The starting design was an antibody Fv directed against a sulfotransferase domain-containing protein from a viral metagenome. It sat across a largely helical, acidic surface and the adjoining loops. Structures and outcomes were all computed, so every binding verdict is a prediction from a modeled interface, not a measurement.

Target: MPYFKNDTINLLFIHIPKTGGSSVEFYFSNKFDVPLNNNSLYLFIDDEIKLTKNILVTSSLQHLTYNQMIQNNHLFNIDFNDIKIITIVRNPYKRIISDLFYLEKINSTTSSEEAFDIINDYLVSDDVDNHNIPQYKFIIDENNKIISNISILKTETLTNNMNDLGYADFDRHDNVNINKVNYFDYLNNKSIEVINDFYHLDFVFFNYNKI

Starting design: VH: EVQLQQSGAELVKPGASVKLSCTASGFTFTVFSMHWVKQRPEQGLEWIGRIIPRSGNTKYDPKFQGKATITADTSSNTAYLQLSSLTSEDTAVYYCARGSAMRYWGQGTTLTVSS VL: DIVLTQSQKFMSTSVGDRVSVTCKASQNIIKFLAWYQQKPGQSPKALIYSATYRQSGVPDRFTGSGSGTDFTLTISNVQSEDLAEYFCQQYKSKPLTFGGGTKLEIK

Here is the predicted structure of the unmutated complex.
């Protein structure tokens, strides 16, 4: 979860995987002149780095949950005074299929029956850098409540959401359907039921419709 | 059709090591976790561990740490289970299975550890 | 570790009957539960996955139900070939764990 801190900005970006967060990270890095590195909580952690082992996380710094960061804040030195916290959420069906393509678990020839087997294994994986974690779990506190000082953007309206926050020069094509993939070609009814159950609170908290 | 073909029965002496194999066909080997399960008649089924063939990443039940080594060869679509420092407690049938839900099982390999 | 308890070690039934095999998890496993059939001298065969979905080729007299911690495999219209041991397995968390099994005898 990249942290952008200088004399003019104090911003924590909770990067939920496969929501278009990379374009926002590069935008803030350029806009505020804050490099994307370990000091800004961007890089992944090698197995040899004791930091992740001592902080009980196996994810990259980029994809830490809020609770993972808080439990280890003595190592990160985040200043919570006047901090802005931003995240991006996405339609749960599109997010999981986007990740299966990213992880090379599916391709254009994968049938919906094969994808269902892959989804079942994916949802219980512990080696995917927090990619399979429900989105709401990135932004809950120690009391399982969504943190109150957070701006929650949506991949589907990201340009408008960024403009509303005052970033009118943000020009990433976040609403452009990459259009080489029809996500529902890879989902059968069984996959939809499993996704609806596992990601239930993402649909509820972020007002996405179940199908 | 998904098939998991395991290597033949093994008779080995205590203190030796053995390497069991599981050759997969009918699916893309690199996209599913491959699991090993031990069965003794009175002990039921015990999960040993799994490998992610694409990365070689492994996870073991703590009871099998130091006993079992799981590897995979993506060029031959084969998963392996190596058992070291064999004792009579390792006498069992060993199964491979595809995926965490284990929807497809191999036929099993009988290992007998006897002096 | 998540413990799965099959409280019925042995069950006896007759052809045509309905029998239910139970499995209780020590923690909430949602629907990440599978059921296996093992006939004498054979490897385990998948019957049910995701608590309720039948594996391809499994007769519709086998049904899985439940979620959370309490799960049931129901065999309606029991057949003589259903003589087997039945195991539940959770795949919510590692280590993956199995129930102790339920041996079904046909009178």
């Amino acid at each position: 979860m990249p942290y952008f801190k200088n004399d003019t900005i104090n911003l924590l970006f909770i990067h939920i995987p496969k929501t278009g967060g990379s374009s926002v990270e590069f935008y803030f890095s350029n806009k505020f002149d804050v490099p994307l590195n370990n000091n800004s909580l961007y890089l992944f952690i090698d197995d040899e780095i004791k930091l992740t082992k001592n902080i009980l996380v196996t994810s990259s710094l980029q994809h830490l949950t809020y609770n993972q960061m808080i439990q280890n804040n003595h190592l990160f030195n985040i200043d919570f005074n006047d901090i802005k916290i931003i995240t991006i959420v996405r339609n749960p069906y599109k997010r999981i299929i986007s990740d299966l393509f990213y992880l090379e678990k599916i391709n254009s020839t994968t049938s919906s029956e094969e994808a269902f087997d892959i989804i079942n294994d994916y949802l219980v994986s512990d080696d995917v850098d927090n990619h399979n974690i429900p989105q709401y779990k990135f932004i809950i506190d120690e009391n399982n409540k969504i943190i109150s000082n957070i701006s929650i953007l949506k991949t589907e309206t990201l340009t408008n959401n960024m403009n509303d926050l005052g970033y009118a020069d943000f020009d990433r094509h976040d609403n452009v359907n990459i259009n080489k993939v029809n996500y529902f070609d890879y989902l059968n009814n069984k996959s939809i039921e499993v996704i609806n159950d596992f990601y239930h609170l993402d649909f509820v908290f972020f007002n996405y419709n179940k199908i | 059709e998904v098939q998991l073909q395991q290597s033949g029965a093994e008779l080995v002496k205590p203190g030796a090591s053995v390497k069991l194999s599981c050759t997969a066909s009918g699916f893309t080997f690199t996209v599913f976790s491959m699991h090993w399960v031990k069965q003794r008649p009175e002990q039921g089924l015990e999960w040993i561990g799994r490998i992610i063939p694409r990365s070689g990443n492994t996870k073991y039940d703590p009871k099998f740490q130091g006993k079992a080594t799981i590897t995979a060869d993506t060029s031959s679509n084969t998963a392996y289970l190596q058992l070291s420092s064999l004792t009579s407690e390792d006498t069992a049938v060993y199964y491979c299975a595809r995926g965490s839900a284990m929807r497809y099982w191999g036929q099993g390999t009988t290992l007998t550890v006897s002096s | 570790d998540i413990v799965l308890t099959q409280s019925q070690k042995f069950m006896s039934t007759s052809v045509g009957d309905r029998v239910s095999v139970t499995c209780k998890a020590s923690q909430n496993i949602i629907k990440f539960l599978a059921w296996y059939q093992q006939k004498p001298g054979q490897s385990p065969k998948a019957l049910i996955y995701s608590a309720t979905y039948r594996q391809s080729g499994v007769p519709d007299r086998f049904t899985g139900s439940g979620s959370g911690t309490d799960f049931t495999l129901t065999i309606s219209n029991v057949q003589s070939e259903d003589l087997a041991e039945y195991f539940c397995q959770q795949y919510k968390s590692k280590p993956l764990t199995f129930g102790g099994g339920t041996k079904l005898e046909i009178k």

Numbering is sequential along each chain; binder residues are marked VH or VL, and unmarked residues belong to the target. VH Arg98 and VH Arg103 formed salt bridges with Asp117, VH Arg50 and VH Lys59 with Asp126, and VH Arg54 with Glu104. VH Ser33 and VH Ser100 hydrogen-bonded to Asp121. VH Phe32 lay against Asp117 and Ile118, and VL Phe32 against Leu123, Val124 and Phe198.

The first mutant combined VH Ala101 to Pro, VL Lys31 to Phe and VL Tyr91 to Phe, and predicted binding fell. VL Phe31 traded a salt bridge with Asp197 for packing against Val194, Asp197 and Phe198, while VL Phe91 still touched Val124. VH Pro101 only grazed Asn120, but two hydrogen bonds from the VH serines to Asp121 disappeared. One new backbone bond there apparently did not compensate.

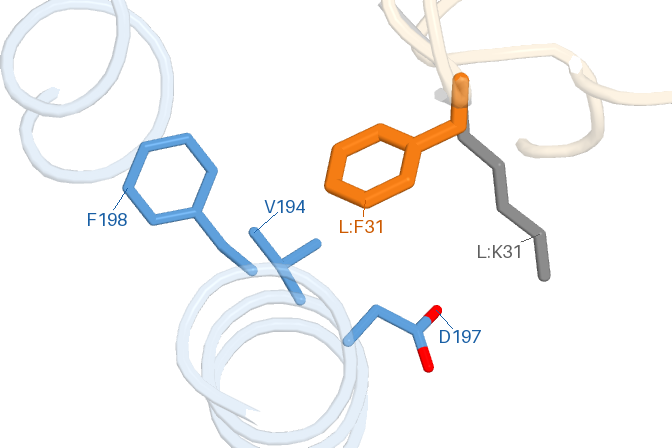
VL Lys31 to Phe near Val194, Asp197 and Phe198, with the old side chain gray, the new one orange and target residues blue. Only one of the repeated predictions is pictured each time, with dashes for its possible hydrogen bonds; the discussion ignores those that don't recur across predictions.

Relative to the starting design, VH Val31 to Ile with VL Phe32 to Leu seemed to leave modeled complex formation unaffected. VH Ile31 kept Ile118 but lost Lys105, and VL Leu32 reached only Phe198. Both positions stayed hydrophobic, which may explain why sparser packing was tolerated.

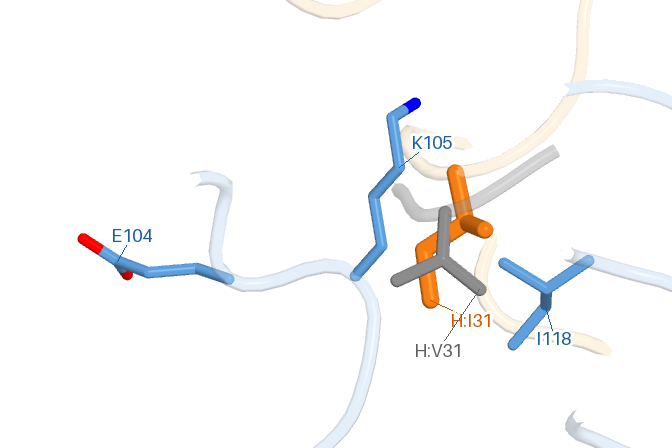
VH Val31 to Ile near Glu104, Lys105 and Ile118.

The mutant with VH Ser100 to Glu and VL Tyr53 to Met was dropped, being predicted to bind worse. VH Glu100 lost the serine's side-chain hydrogen bond to Asp121 and brought a like charge close to it. VL Met53, lacking a ring and hydroxyl, gave up packing on Lys190 and the bond to Glu193. Either could have contributed.

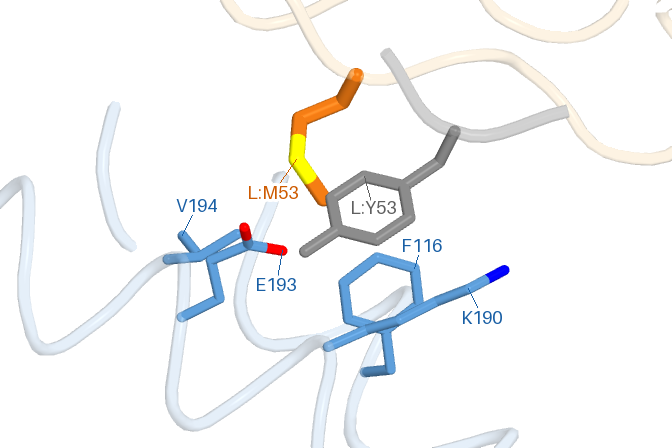
VL Tyr53 to Met near Phe116, Lys190, Glu193 and Val194.

The effect of VH Ser33 to Leu with VL Tyr91 to Arg was to reduce predicted binding sharply. VH Leu33 lost both bonds to Asp121, and VL Arg91 only brushed Val124, where the tyrosine had packed. The pose shifted and both salt bridges to Asp126 broke.

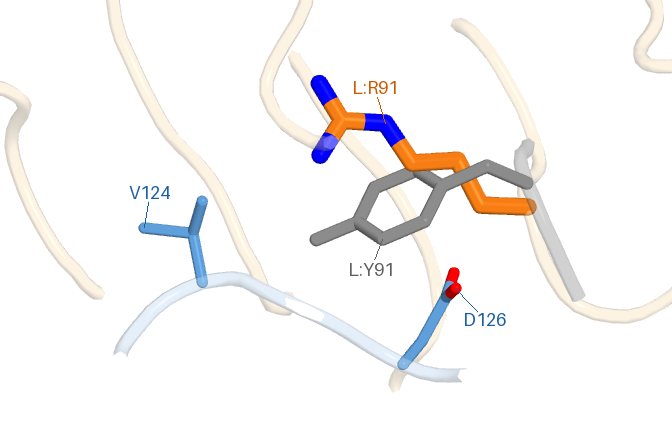
VL Tyr91 to Arg near Val124 and Asp126, with the old binder superposed on the new pose.

For VH Arg54 to Tyr with VL Tyr91 to Met, the computed verdict was strongly unfavorable. The replacements removed an arginine bonded to Glu104 and a ring resting on Val124. No reliable pose emerged, so new contacts could not explain the result.

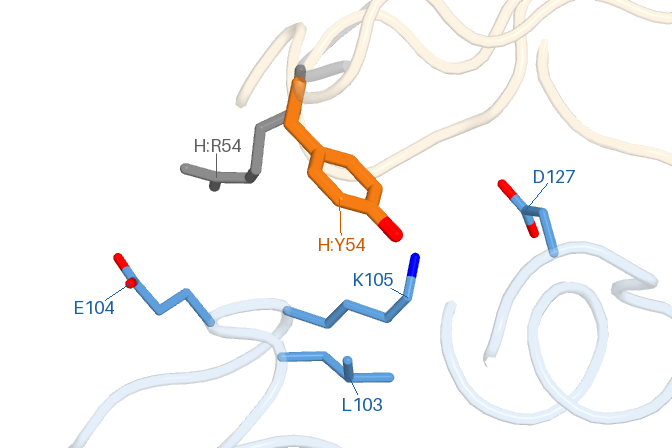
VH Arg54 to Tyr near Leu103, Glu104, Lys105 and Asp127.

After VH Arg54 to Ile, VL Ser50 to Asn and VL Tyr53 to His, predicted binding was far worse than that of the starting design. VL Asn50 and VL His53 preserved the hydrogen bonds to Asn120 and Glu193, whereas VH Ile54 made no lasting contact. A nonpolar side chain facing the polar Glu104 loop was therefore the likeliest cause.

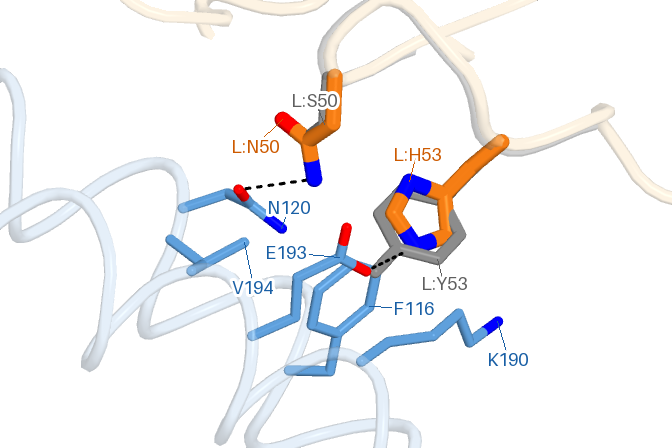
VL Tyr53 to His and VL Ser50 to Asn near Asn120, Lys190 and Glu193.

With VH Ser33 to Arg and VL Tyr49 to Ile, predicted binding stayed flat, and the starting design was retained. VH Arg33 left Asp121 for a hydrogen bond to Ser125 and a salt bridge with Asp127. VL Ile49 still packed against Phe116 but lost the bond to Lys190. New polar contacts seemingly offset the old.

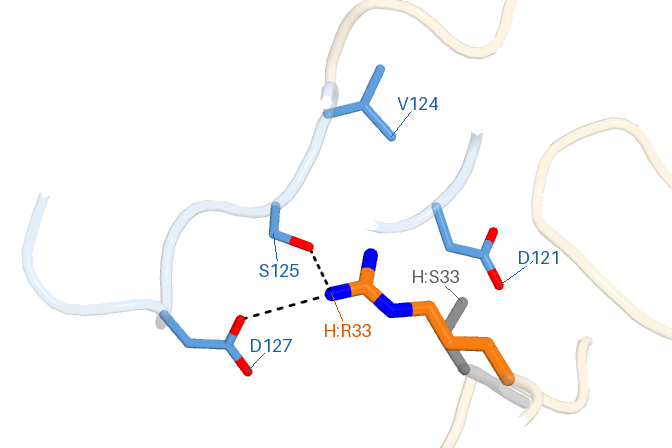
VH Ser33 to Arg near Asp121, Ser125 and Asp127.

Together, VH Phe32 to Ala and VL Phe32 to Ser appeared to disfavor modeled complex formation strongly. No dependable pose was found. Removing both rings presumably left too little nonpolar surface to cover Ile118 and the patch around Phe198.

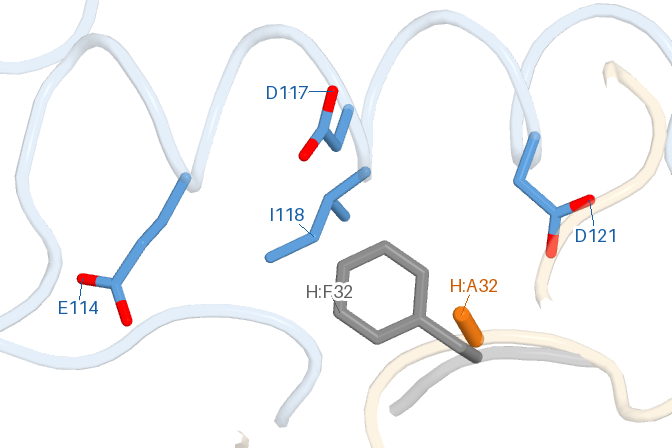
VH Phe32 to Ala near Asp117, Ile118 and Asp121, with the mutant superposed on the earlier pose.

The mutant with VH Phe32 to Tyr and VL Lys92 to Arg was predicted to bind better and became the best design so far. VH Tyr32 kept the packing on Asp117 and Ile118, and later models showed it hydrogen-bonded to the Glu114 backbone. VL Arg92, whose predecessor had grazed Val124, approached the like-charged Lys137. The contacts did not clearly explain the gain.

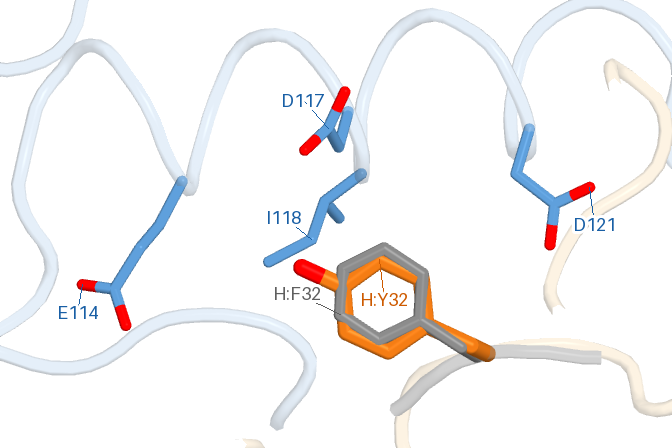
VH Phe32 to Tyr near Glu114, Asp117, Ile118 and Asp121.

The effect of VH Ile52 to Glu with VH Arg54 to Gln was to improve predicted binding, and both were carried forward. Where isoleucine had scarcely met the target, VH Glu52 formed a salt bridge with Lys105, despite lying near Asp127. VH Gln54 lost the bond to the Glu104 backbone but remained polar, and VH Asn57 gained a bond to Asp127. Arginine was thus dispensable in this combination.

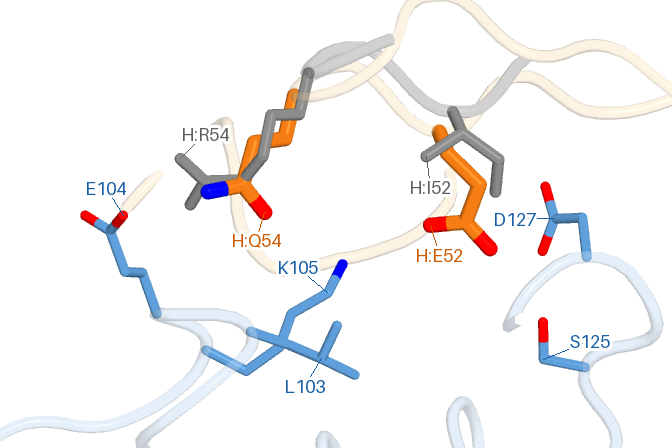
VH Arg54 to Gln and VH Ile52 to Glu near Glu104, Lys105 and Asp127.

For VH Glu52 to Asp with VH Ser100 to Thr, the computed verdict was neutral, and neither was kept. The shorter acid still paired with Lys105. VH Thr100 preserved both bonds to Asp121 and added packing against it and Val124, so the chemistry changed little.

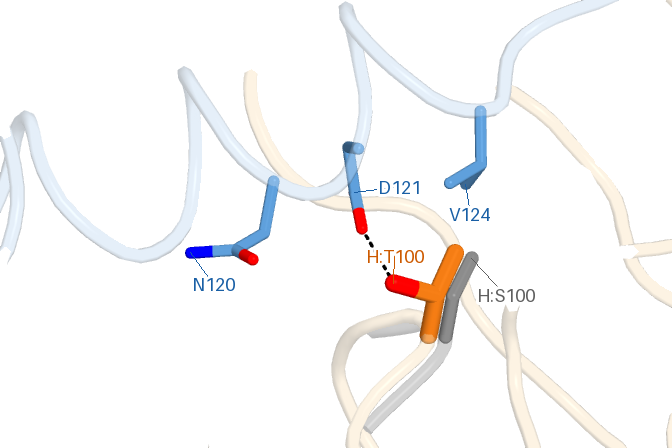
VH Ser100 to Thr near Asn120, Asp121 and Val124.

After VH Arg98 to Ser and VH Ser100 to Gly, predicted binding was far worse than that of the best design so far. VH Ser98 lost the salt bridge with Asp117, and VH Gly100 held Asp121 only through its backbone. VH Ser33 also lost its backbone bond to Asp121. Loosening the hold on both aspartates at once probably accounted for the decline.

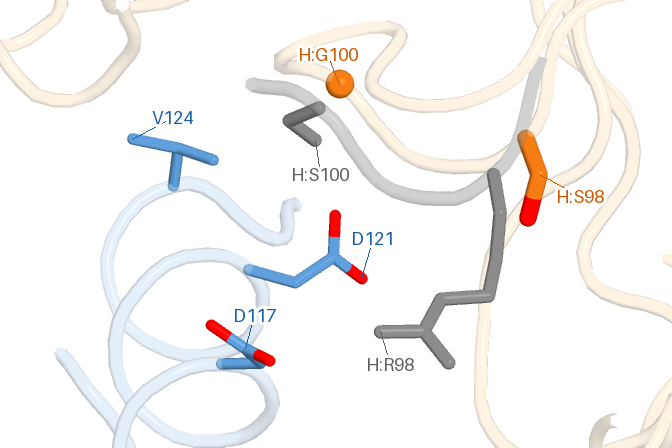
VH Ser100 to Gly and VH Arg98 to Ser near Asp117, Asp121 and Val124.

With VL Tyr53 to Asp, VL Arg92 to Phe and VL Lys94 to Arg, predicted binding dropped steeply. VL Asp53 turned a hydrogen bond with Glu193 into a likely repulsion, and VL Tyr49 lost its bond to Lys190. VL Phe92 remained peripheral. A new salt bridge from VL Arg94 to Asp126 evidently did not make up the difference.

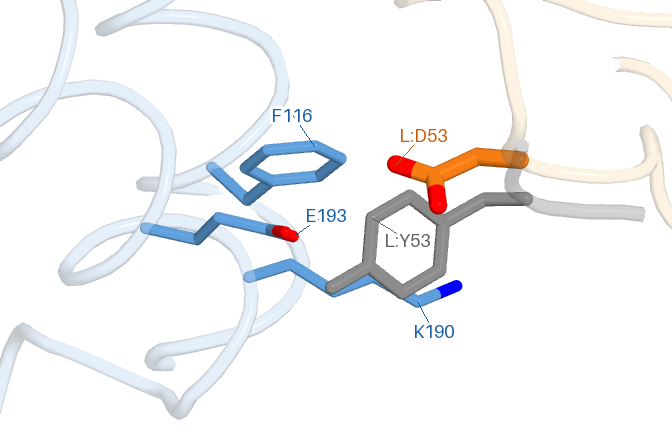
VL Tyr53 to Asp near Phe116, Lys190 and Glu193.

Relative to the best design so far, VH Tyr32 to Arg with VH Ser100 to Glu seemed to leave modeled complex formation unchanged, and neither was adopted. VH Arg32 exchanged contacts with Glu114 and Ile118 for salt bridges to Asp117 and Asp121. These may have balanced the added acid and the hydrogen bonds to Asp121 lost at VH positions 33 and 100.

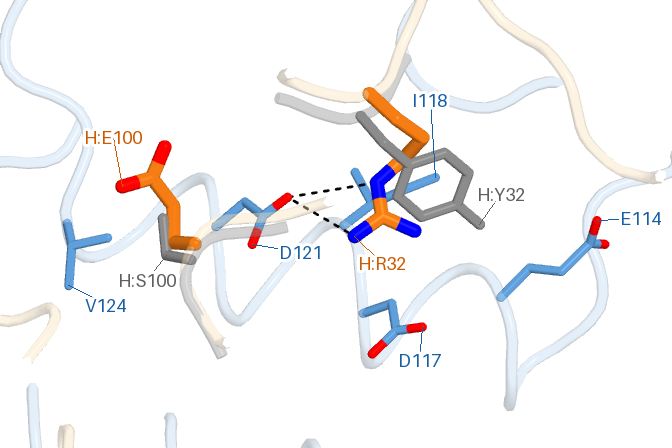
VH Tyr32 to Arg and VH Ser100 to Glu near Asp117, Ile118 and Asp121.

The mutant with VH Thr30 to Arg, VL Ile30 to Leu and VL Leu96 to Ala was kept, being predicted to bind better. VH Arg30 hydrogen-bonded to the Glu104 backbone and VL Leu30 packed against Phe198, where both predecessors had only skimmed the target. VL position 96 made no stable contact before or after. The gain plausibly came from these new edge contacts, although no replacement was tested alone.

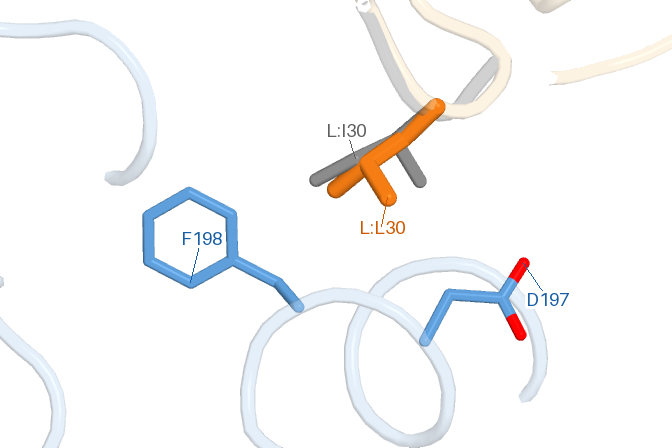
VL Ile30 to Leu near Asp197 and Phe198.

This mutant was the best overall, with a confidently modeled interface and far better predicted binding than the starting design. It carried VH Arg30, VH Tyr32, VH Glu52, VH Gln54, VL Leu30, VL Arg92 and VL Ala96.

Final design: VH: EVQLQQSGAELVKPGASVKLSCTASGFTFRVYSMHWVKQRPEQGLEWIGRIEPQSGNTKYDPKFQGKATITADTSSNTAYLQLSSLTSEDTAVYYCARGSAMRYWGQGTTLTVSS VL: DIVLTQSQKFMSTSVGDRVSVTCKASQNILKFLAWYQQKPGQSPKALIYSATYRQSGVPDRFTGSGSGTDFTLTISNVQSEDLAEYFCQQYRSKPATFGGGTKLEIK

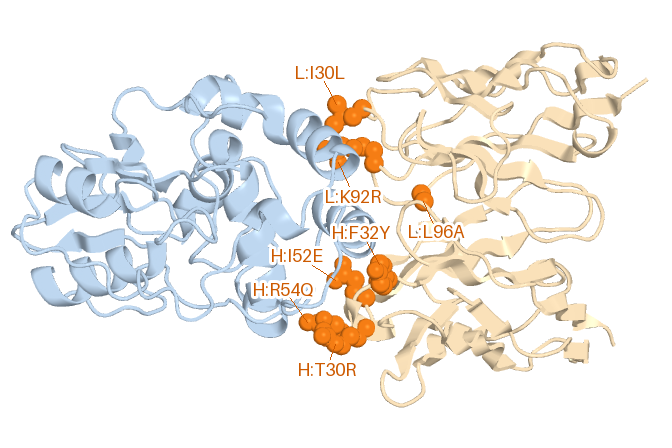
The final complex, with the target pale blue, the binder pale orange and side chains differing from the start as orange spheres.

Although replacements were always tested in combination, the predictions favored a binder that met the target's aspartates with positive charges and hydrogen-bond donors: VH Arg98 and VH Arg103 at Asp117, VH Arg50 and VH Lys59 at Asp126, and small hydroxyl side chains at VH positions 33 and 100 for Asp121. They favored polar residues at VH positions 30, 52 and 54 along the loops, and large side chains at both positions 32, with tyrosine in VH and a hydrophobic residue in VL joining VL Leu30 on Phe198. Tyrosines at VL positions 53 and 91 were never bettered. The predictions argued against an acid facing Glu193, a hydrophobic residue at VH position 54, shrinking both position 32 rings together, and giving up bonds to Asp117 or Asp121 without compensating polar contacts.